# Substitutions in a minibinder against a Paenibacillus GNAT family N-acetyltransferase

Target, a GNAT family N-acetyltransferase from Paenibacillus: MSNNVMIPVLTIRSVELGDCEAVTGLLREVGYPMTCGVMKEVMGTTREDSQANMMVAEMDGRVVGVIGMHTAQSLAYPDPAVQITMLVVSGEYRGEGIGKRLVACGEEWGRAQGCYHLFITGANNRIKQVEARAFYNRIGFEKQGYRFSKKLR

Starting binder: SRRRRREGEARMARLMALPEAEREAWLNTLSPDELIRVAFAFNRAGDPDKAEPYVRVLMMTMHRRGVPIDQNQREQ

A model of the two together, with the target as the first chain:
Amino acid sequence: MSNNVMIPVLTIRSVELGDCEAVTGLLREVGYPMTCGVMKEVMGTTREDSQANMMVAEMDGRVVGVIGMHTAQSLAYPDPAVQITMLVVSGEYRGEGIGKRLVACGEEWGRAQGCYHLFITGANNRIKQVEARAFYNRIGFEKQGYRFSKKLR
Amino acid sequence: SRRRRREGEARMARLMALPEAEREAWLNTLSPDELIRVAFAFNRAGDPDKAEPYVRVLMMTMHRRGVPIDQNQREQ
């Protein structure tokens, strides 16, 4: 009886180079055409940068989510803040609190870095903005505007 | 529409065949949608090494814009 059902254990841990293919797959799933070669470079750069971090969510030996972030100086905050640059959960595992768990680990890392704020920029697509707001609101974010950019020629 | 598809395929073939030196200068003129399409085309063709320059420019462009990679990244 005790052998029939095991509750999957979710572990959040630092990314390792061996995670390259899994993380690349997660990014491709959401329409970002990452390659394992570029991802290895990103992972290597992150490991060498004390102001950056990348962590994975693992369930039953399978990487099912990733968060990437770095500390950044923002004009909106006198102290450095954590900017989330990557937050992806496998579509098969969404709705199970994995994204919230990843963000919570990012908050812990940010506090250890002396940061008081965590931010992520939302998408401009109207439908995606609604979905993004609902998701980020559910995990504790508040909307604080948007960003404009112009490519220098 | 068969003509438009053929023209799109020809343009993609020319983009994928650019010499490395010309590719980098040209890459900085591409939209994120174009970068994504070309990079996925190389990935589907089994040439991820050729996709990498497009992925790098995409990543730097989105980083400069502060746009994260998340579930809302998909562009149509």
């Amino acid at each position: 009886m005790s052998n029939n059902v095991m509750i999957p254990v979710l572990t959040i841990r630092s990314v390792e180079l061996g995670d390259c293919e899994a993380v690349t797959g997660l990014l491709r799933e959401v329409g970002y055409p990452m390659t394992c070669g570029v991802m290895k470079e990103v992972m290597g750069t992150t490991r060498e940068d004390s102001q950056a971090n990348m962590m994975v969510a693992e369930m039953d030996g399978r990487v099912v989510g990733v968060i990437g972030m770095h500390t950044a100086q923002s004009l909106a905050y006198p102290d450095p803040a954590v900017q989330i640059t990557m937050l992806v959960v496998s579509g098969e595992y969404r709705g199970e609190g994995i994204g919230k768990r990843l963000v919570a680990c990012g908050e812990e890392w940010g506090r250890a870095q002396g940061c008081y704020h965590l931010f992520i920029t939302g998408a401009n697509n109207r439908i995606k903005q609604v979905e993004a707001r609902a998701f980020y609101n559910r995990i504790g974010f508040e909307k604080q505007g948007y960003r404009f950019s112009k490519k220098l020629r | 529409s068969r003509r438009r598809r053929r023209e799109g395929e020809a343009r993609m073939a020319r983009l994928m065949a650019l010499p490395e030196a010309e590719r980098e200068a040209w890459l900085n003129t591409l939209s994120p949608d174009e970068l994504i399409r070309v990079a996925f085309a190389f990935n589907r063709a089994g040439d991820p090494d050729k996709a990498e320059p497009y992925v790098r420019v995409l990543m730097m462009t989105m980083h400069r814009r502060g746009v994260p990679i998340d579930q809302n990244q998909r562009e149509q």

All structures and effects on binding here are computed predictions, not measurements.

## L to P at position 58, D to N at position 70

The starting binder is the first template, the design to which substitutions are applied. Its L58, in helix 4, rests on target Y32 and P33, and its loop residue D70 hydrogen-bonds to target Y136. With both substitutions, the binder likely ranks far below the template, which is kept. No reliable bound arrangement emerges. Proline may disrupt the helix, though neither substitution is tested alone.

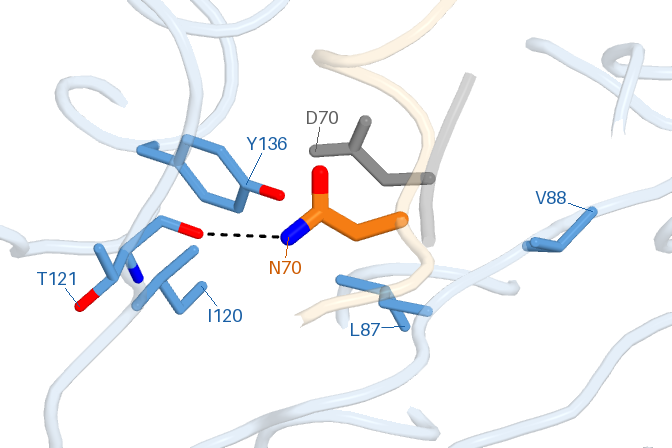
D to N at position 70 (old side chain gray, new orange), with target L87, I120 and Y136 in blue. Throughout, dashed lines are the polar contacts of just the one model drawn; the discussion ignores those that don't recur across predictions.

## E to D at position 52, G to V at position 66

Binder E52, in helix 4, hydrogen-bonds to target T35 and touches G37 and V38. The backbone of binder loop residue G66 bonds to target T121. According to the prediction, this variant binds worse than the template, and it is dropped. D52 keeps the T35 bond, but V66 only grazes T121, and binder I69 leaves target L27 and Y32 as the pose shifts. Either the shorter acid or a stiffer loop could be responsible.

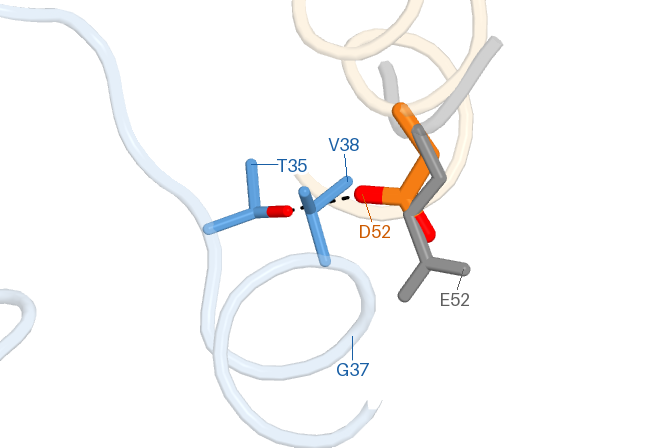
E to D at position 52, with target T35, G37 and V38.

## V to F at position 55, I to N at position 69

Binder V55, in helix 4, contacts target P33, M34 and V38. In the loop, I69 nestles against target L27, Y32 and M86 and pairs its backbone with T85 and L87. This variant is predicted to be a far worse binder than the template and is discarded. It cannot be placed with confidence. Crowding at position 55 and a polar group in a hydrophobic site are both plausible causes.

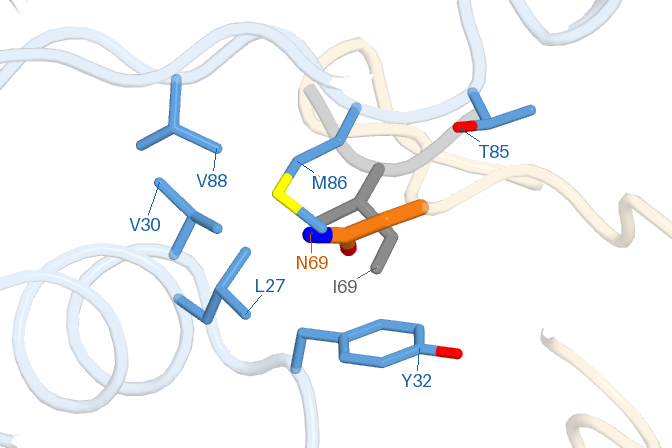
I to N at position 69, with target L27, Y32 and M86.

## Q to P at position 71

Binder loop residue Q71 lies against target V88 and R94. With proline, the binder likely ranks far below the template, so glutamine stays. P71 hardly reaches R94, and the binder moves, parting its I69 from target M86. Proline may restrict the backbone in a way that this version of the loop cannot accommodate.

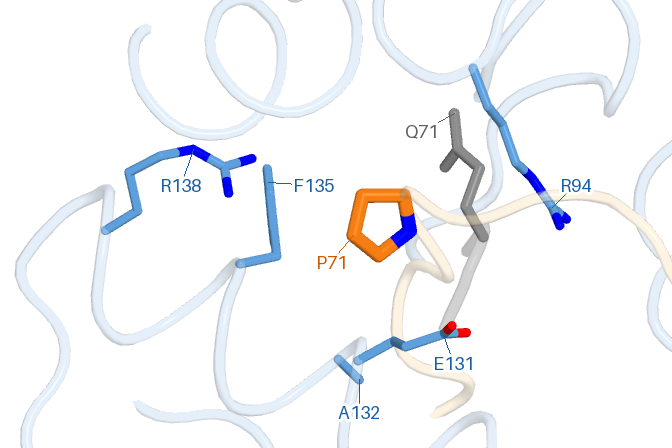
Q to P at position 71, old binder overlaid on the new pose, with target R94 and F135.

## D to E at position 70

Binder D70 hydrogen-bonds to target Y136. According to the prediction, the variant binds about as well as the template, which is retained. E70 keeps that bond, probably because it offers the same carboxylate, while binder R74 loses a backbone bond to target V30 at little apparent cost.

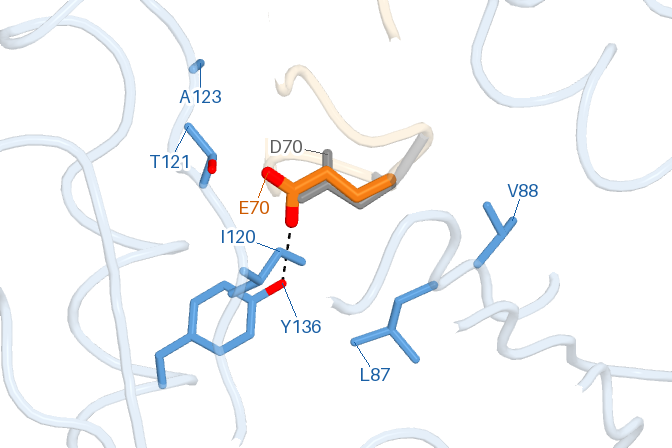
D to E at position 70, with target L87, T121 and Y136.

## L to F at position 58, D to A at position 70

Binder L58 touches target Y32 and P33, and binder D70 bonds to target Y136. The variant is computed to be a far worse binder than the template and is dropped. Both new residues contact Y32 in a shifted pose, and A70 pairs its backbone with target L87, but the Y136 bond is gone. The missing carboxylate or the bulkier ring may be to blame.

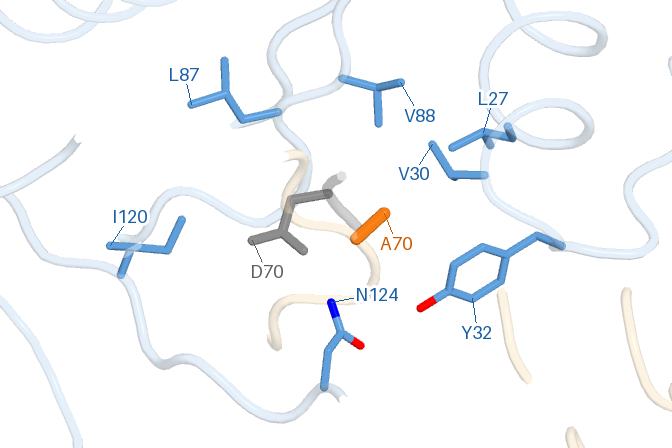
D to A at position 70, with target Y32, L87 and V88.

## F to E at position 40

Binder F40, in helix 3, covers target R28, G31, Y32 and P33. With glutamate, the binder likely ranks above the template, and it becomes the new template. E40 only brushes G31, but the binder resettles, bringing its F42 and N43 onto target P33. The gain may come from this repositioning, since glutamate itself makes so little contact.

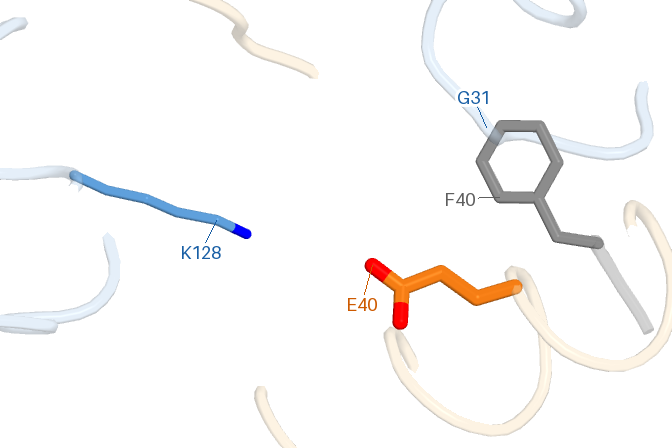
F to E at position 40, old binder overlaid on the new pose, with target G31 and K128.

## P to L at position 68

Binder loop residue P68 now only skims target Y32, T85 and T121. According to the prediction, the leucine variant binds better than the template, and it is carried forward. L68 settles against target T85 and I120, suggesting that a longer hydrophobic side chain fills the space over these strands better.

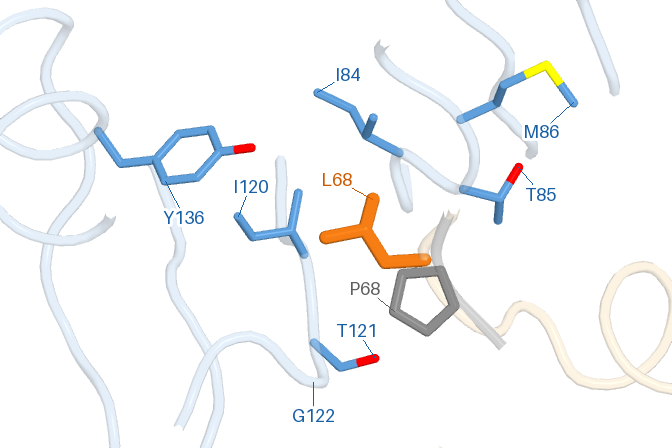
P to L at position 68, with target T85, I120 and T121.

## G to R at position 66

Binder G66 makes a backbone hydrogen bond to target Q83. The variant is expected to be a far worse binder than the template, so glycine stays. R66 bonds to target T121 instead, and the altered pose takes binder F42 off target P33. As with valine earlier, a side chain here may hinder a turn that glycine allows.

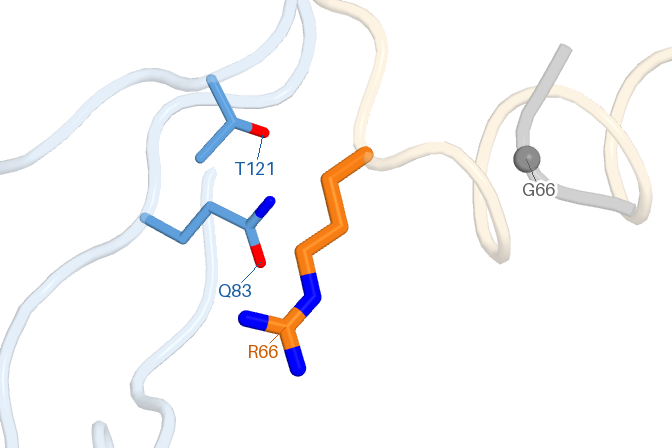
G to R at position 66, old binder overlaid on the new pose, with target Q83 and T121.

## D to E at position 70, alongside E40 and L68

Binder D70 still bonds to target Y136. With glutamate, the binder likely ranks alongside the template, which is unchanged. E70 preserves the bond and also touches target R126, so either acid seems to serve.

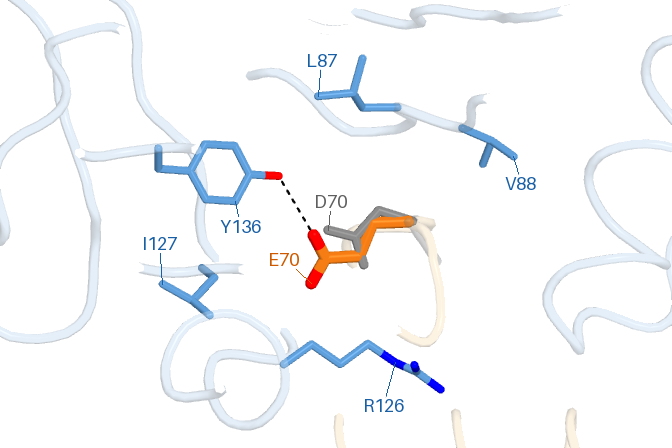
D to E at position 70, with target R126 and Y136.

## F to K at position 42

Binder F42, in helix 3, sits on target P33. According to the prediction, the variant binds far worse than the template, and it is discarded. K42 finds no stable partner, and binder P48 slips off target R28 and P33. Aromatic rings stack well on proline, so F42 probably anchors this pose.

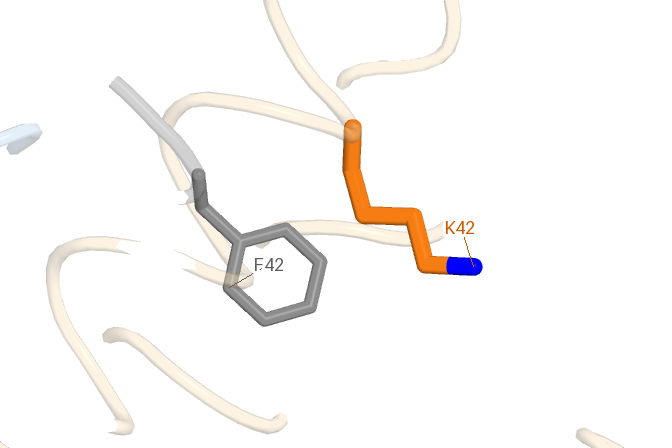
F to K at position 42, old binder overlaid on the new pose, with no target residue near enough to draw.

## Q to V at position 73

Binder loop residue Q73 touches target F135. The variant is predicted to be about as good a binder as the template and is not adopted. V73 makes no lasting target contact, which suggests that glutamine's contact contributes little.

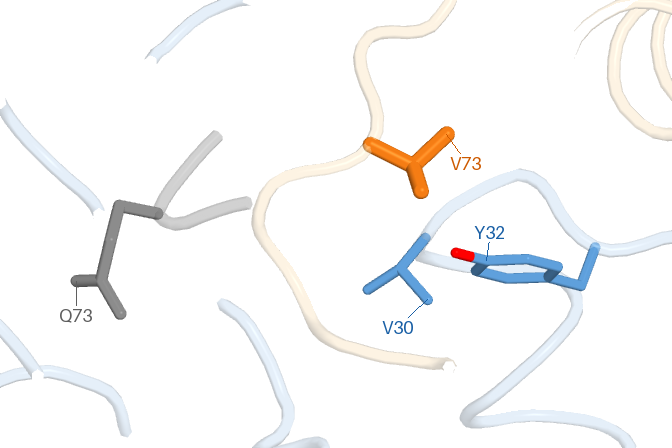
Q to V at position 73, old binder overlaid on the new pose, with target V30 and Y32.

## M to F at position 59, I to Q at position 69

Binder M59, in helix 4, spans target Y32, P33 and M34, while binder I69 fills the site at target L27, Y32 and M86. With both substitutions, the binder likely ranks far below the template, which stands. The pose shifts and F59 loses P33. Q69 trades isoleucine's packing and backbone pairing for a bond to the backbone of target I84. Polarity at position 69 is again a likely cause, though it is not isolated.

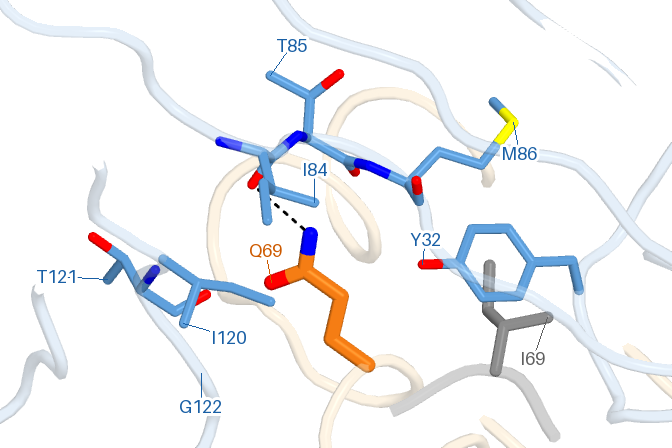
I to Q at position 69, old binder overlaid on the new pose, with target Y32, I84 and M86.

## I to V at position 69

Binder I69 contacts target L27, Y32 and M86 and pairs with the backbone of T85 and L87. According to the prediction, the variant binds worse than the template, so isoleucine stays. V69 keeps the same partners, so the contacts do not explain the loss. The smaller side chain may fill the site less snugly.

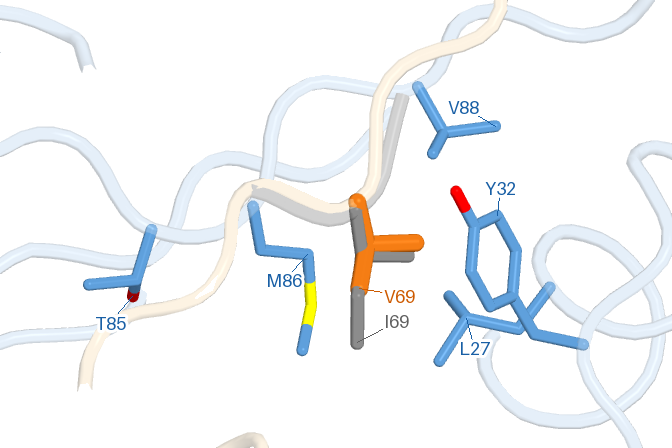
I to V at position 69, with target L27, Y32 and M86.

## E to F at position 40, N to F at position 72

Binder E40 grazes target G31, and binder loop residue N72 scarcely meets target K128. The variant is modelled as a better binder than the template and replaces it. The restored F40 lies on target G31 and Y32. F72 makes a backbone bond to target Q129 and packs against E131, A132, F135 and Y136, while binder D70 gains a salt bridge to target R126. The new aromatic packing at position 72 plausibly helps, but the two substitutions cannot be credited separately.

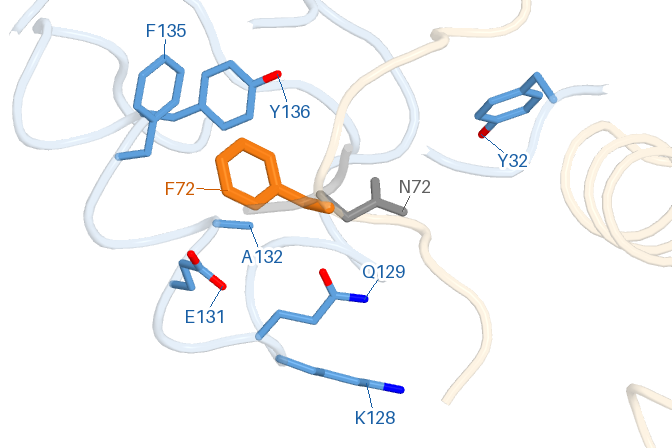
N to F at position 72, with target Q129, A132, F135 and Y136.

## Q to P at position 71, Q to R at position 73

Binder Q71 bonds to the backbone of target V89 and touches R94. Binder Q73 contacts target R126 and bonds to Q129. With both substitutions, the binder likely ranks alongside the template, which is kept. P71 rests on target V30 and R94, and R73 makes only glancing contacts. Proline's earlier cost thus seems to depend on the surrounding sequence and pose.

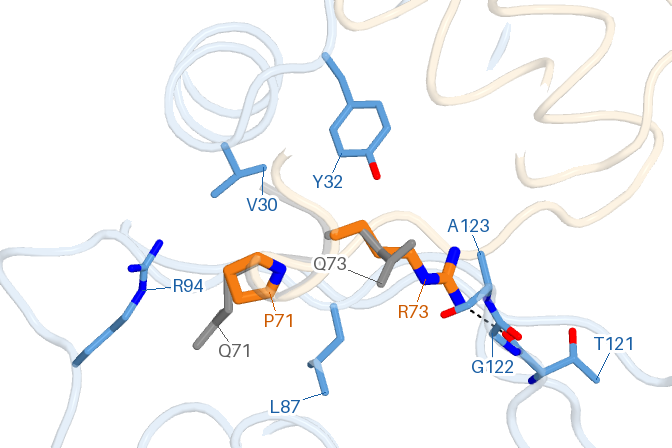
Q to P at position 71 and Q to R at position 73, with target V30, Y32 and R94.

## P to V at position 48, D to Q at position 49

In binder helix 4, P48 touches target R28 and P33, and D49 forms a salt bridge with that arginine. According to the prediction, the variant binds much like the template, and it is set aside. V48 keeps proline's partners, Q49 meets target T35, and binder N43 gains a hydrogen bond to R28, perhaps offsetting the lost salt bridge.

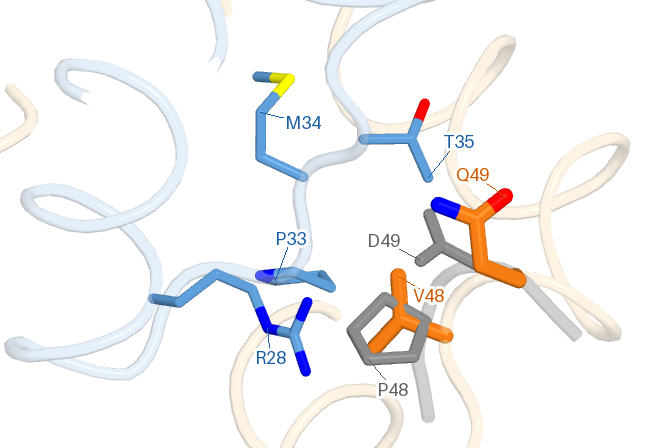
P to V at position 48 and D to Q at position 49, with target R28, P33 and T35.

## F to W at position 40

Binder F40 lies on target G31 and Y32. The variant is expected to be about as good a binder as the template, so phenylalanine stays. W40 covers the same residues, while binder M59 loses target Y32. The larger ring apparently adds no useful packing.

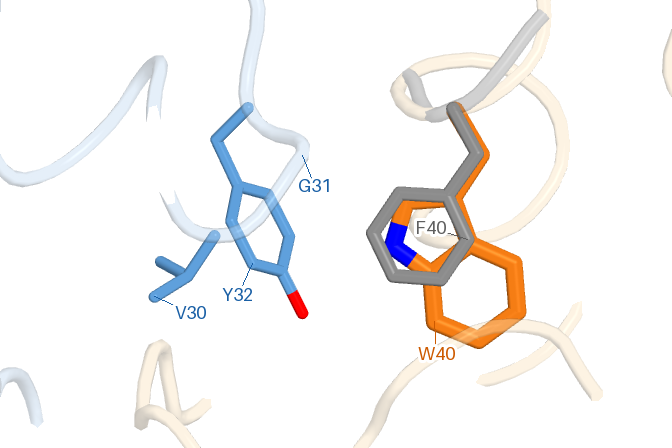
F to W at position 40, with target V30, G31 and Y32.

## F to H at position 40, L to P at position 68

Binder F40 contacts target G31 and Y32, and binder L68 contacts target T85, I120 and R126. With both substitutions, the binder likely ranks below the template and is dropped. H40 retains only G31, P68 touches only target T121, and binder D70 loses its salt bridge. This fits the earlier gain from leucine, although histidine may contribute too.

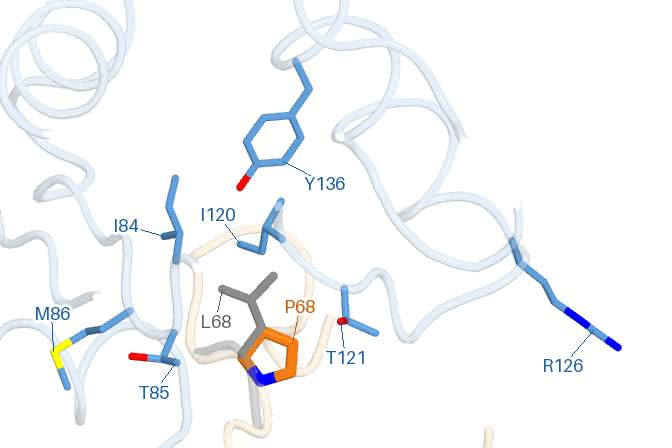
L to P at position 68, with target T85, I120, T121 and R126.

## P to L at position 68 and N to F at position 72 in the final design

The best design overall is the last template, predicted to bind far better than the start and with a confidently modelled interface. It differs from the start only by L68 and F72, because position 40 returns to phenylalanine.

Final binder: SRRRRREGEARMARLMALPEAEREAWLNTLSPDELIRVAFAFNRAGDPDKAEPYVRVLMMTMHRRGVLIDQFQREQ

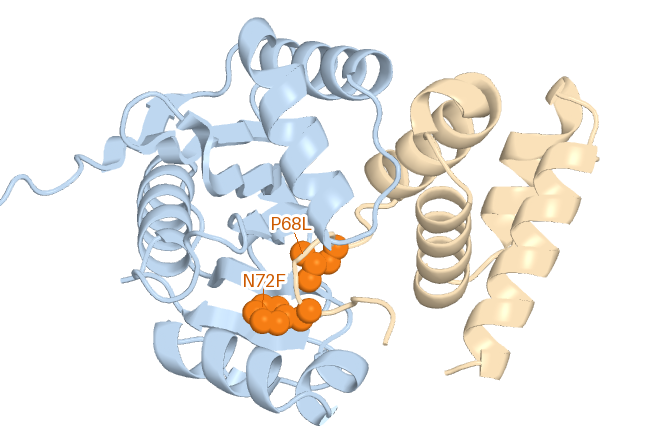
The final complex, with the target pale blue, the binder pale orange and side chains that differ from the start as orange spheres.

## What this target wants from a binder

The predictions favor a binder loop that pairs its backbone with target T85 and L87 and carries hydrophobic anchors. These are leucine at position 68 over target T85 and I120, isoleucine at 69 against target L27 and Y32, and probably phenylalanine at 72 against target F135 and Y136. They also favor glycine at 66 and an acid at 70, facing target R126 and Y136.

On the binder's helices, the favored design surrounds target Y32 and P33 with nonpolar side chains, including F42, V55 and M59. Position 40 accepts phenylalanine or tryptophan, although its preference seems to depend on the pose. Positions 48, 49 and 73 tolerate the substitutions tried.

The predictions argue against lysine at 42, bulk at 66 and a smaller residue at 69, and proline at 71 is a risk that depends on context. Polar residues at 69, proline or phenylalanine at 58 and loss of the acid at 70 also look unfavorable, though that evidence comes only from paired substitutions.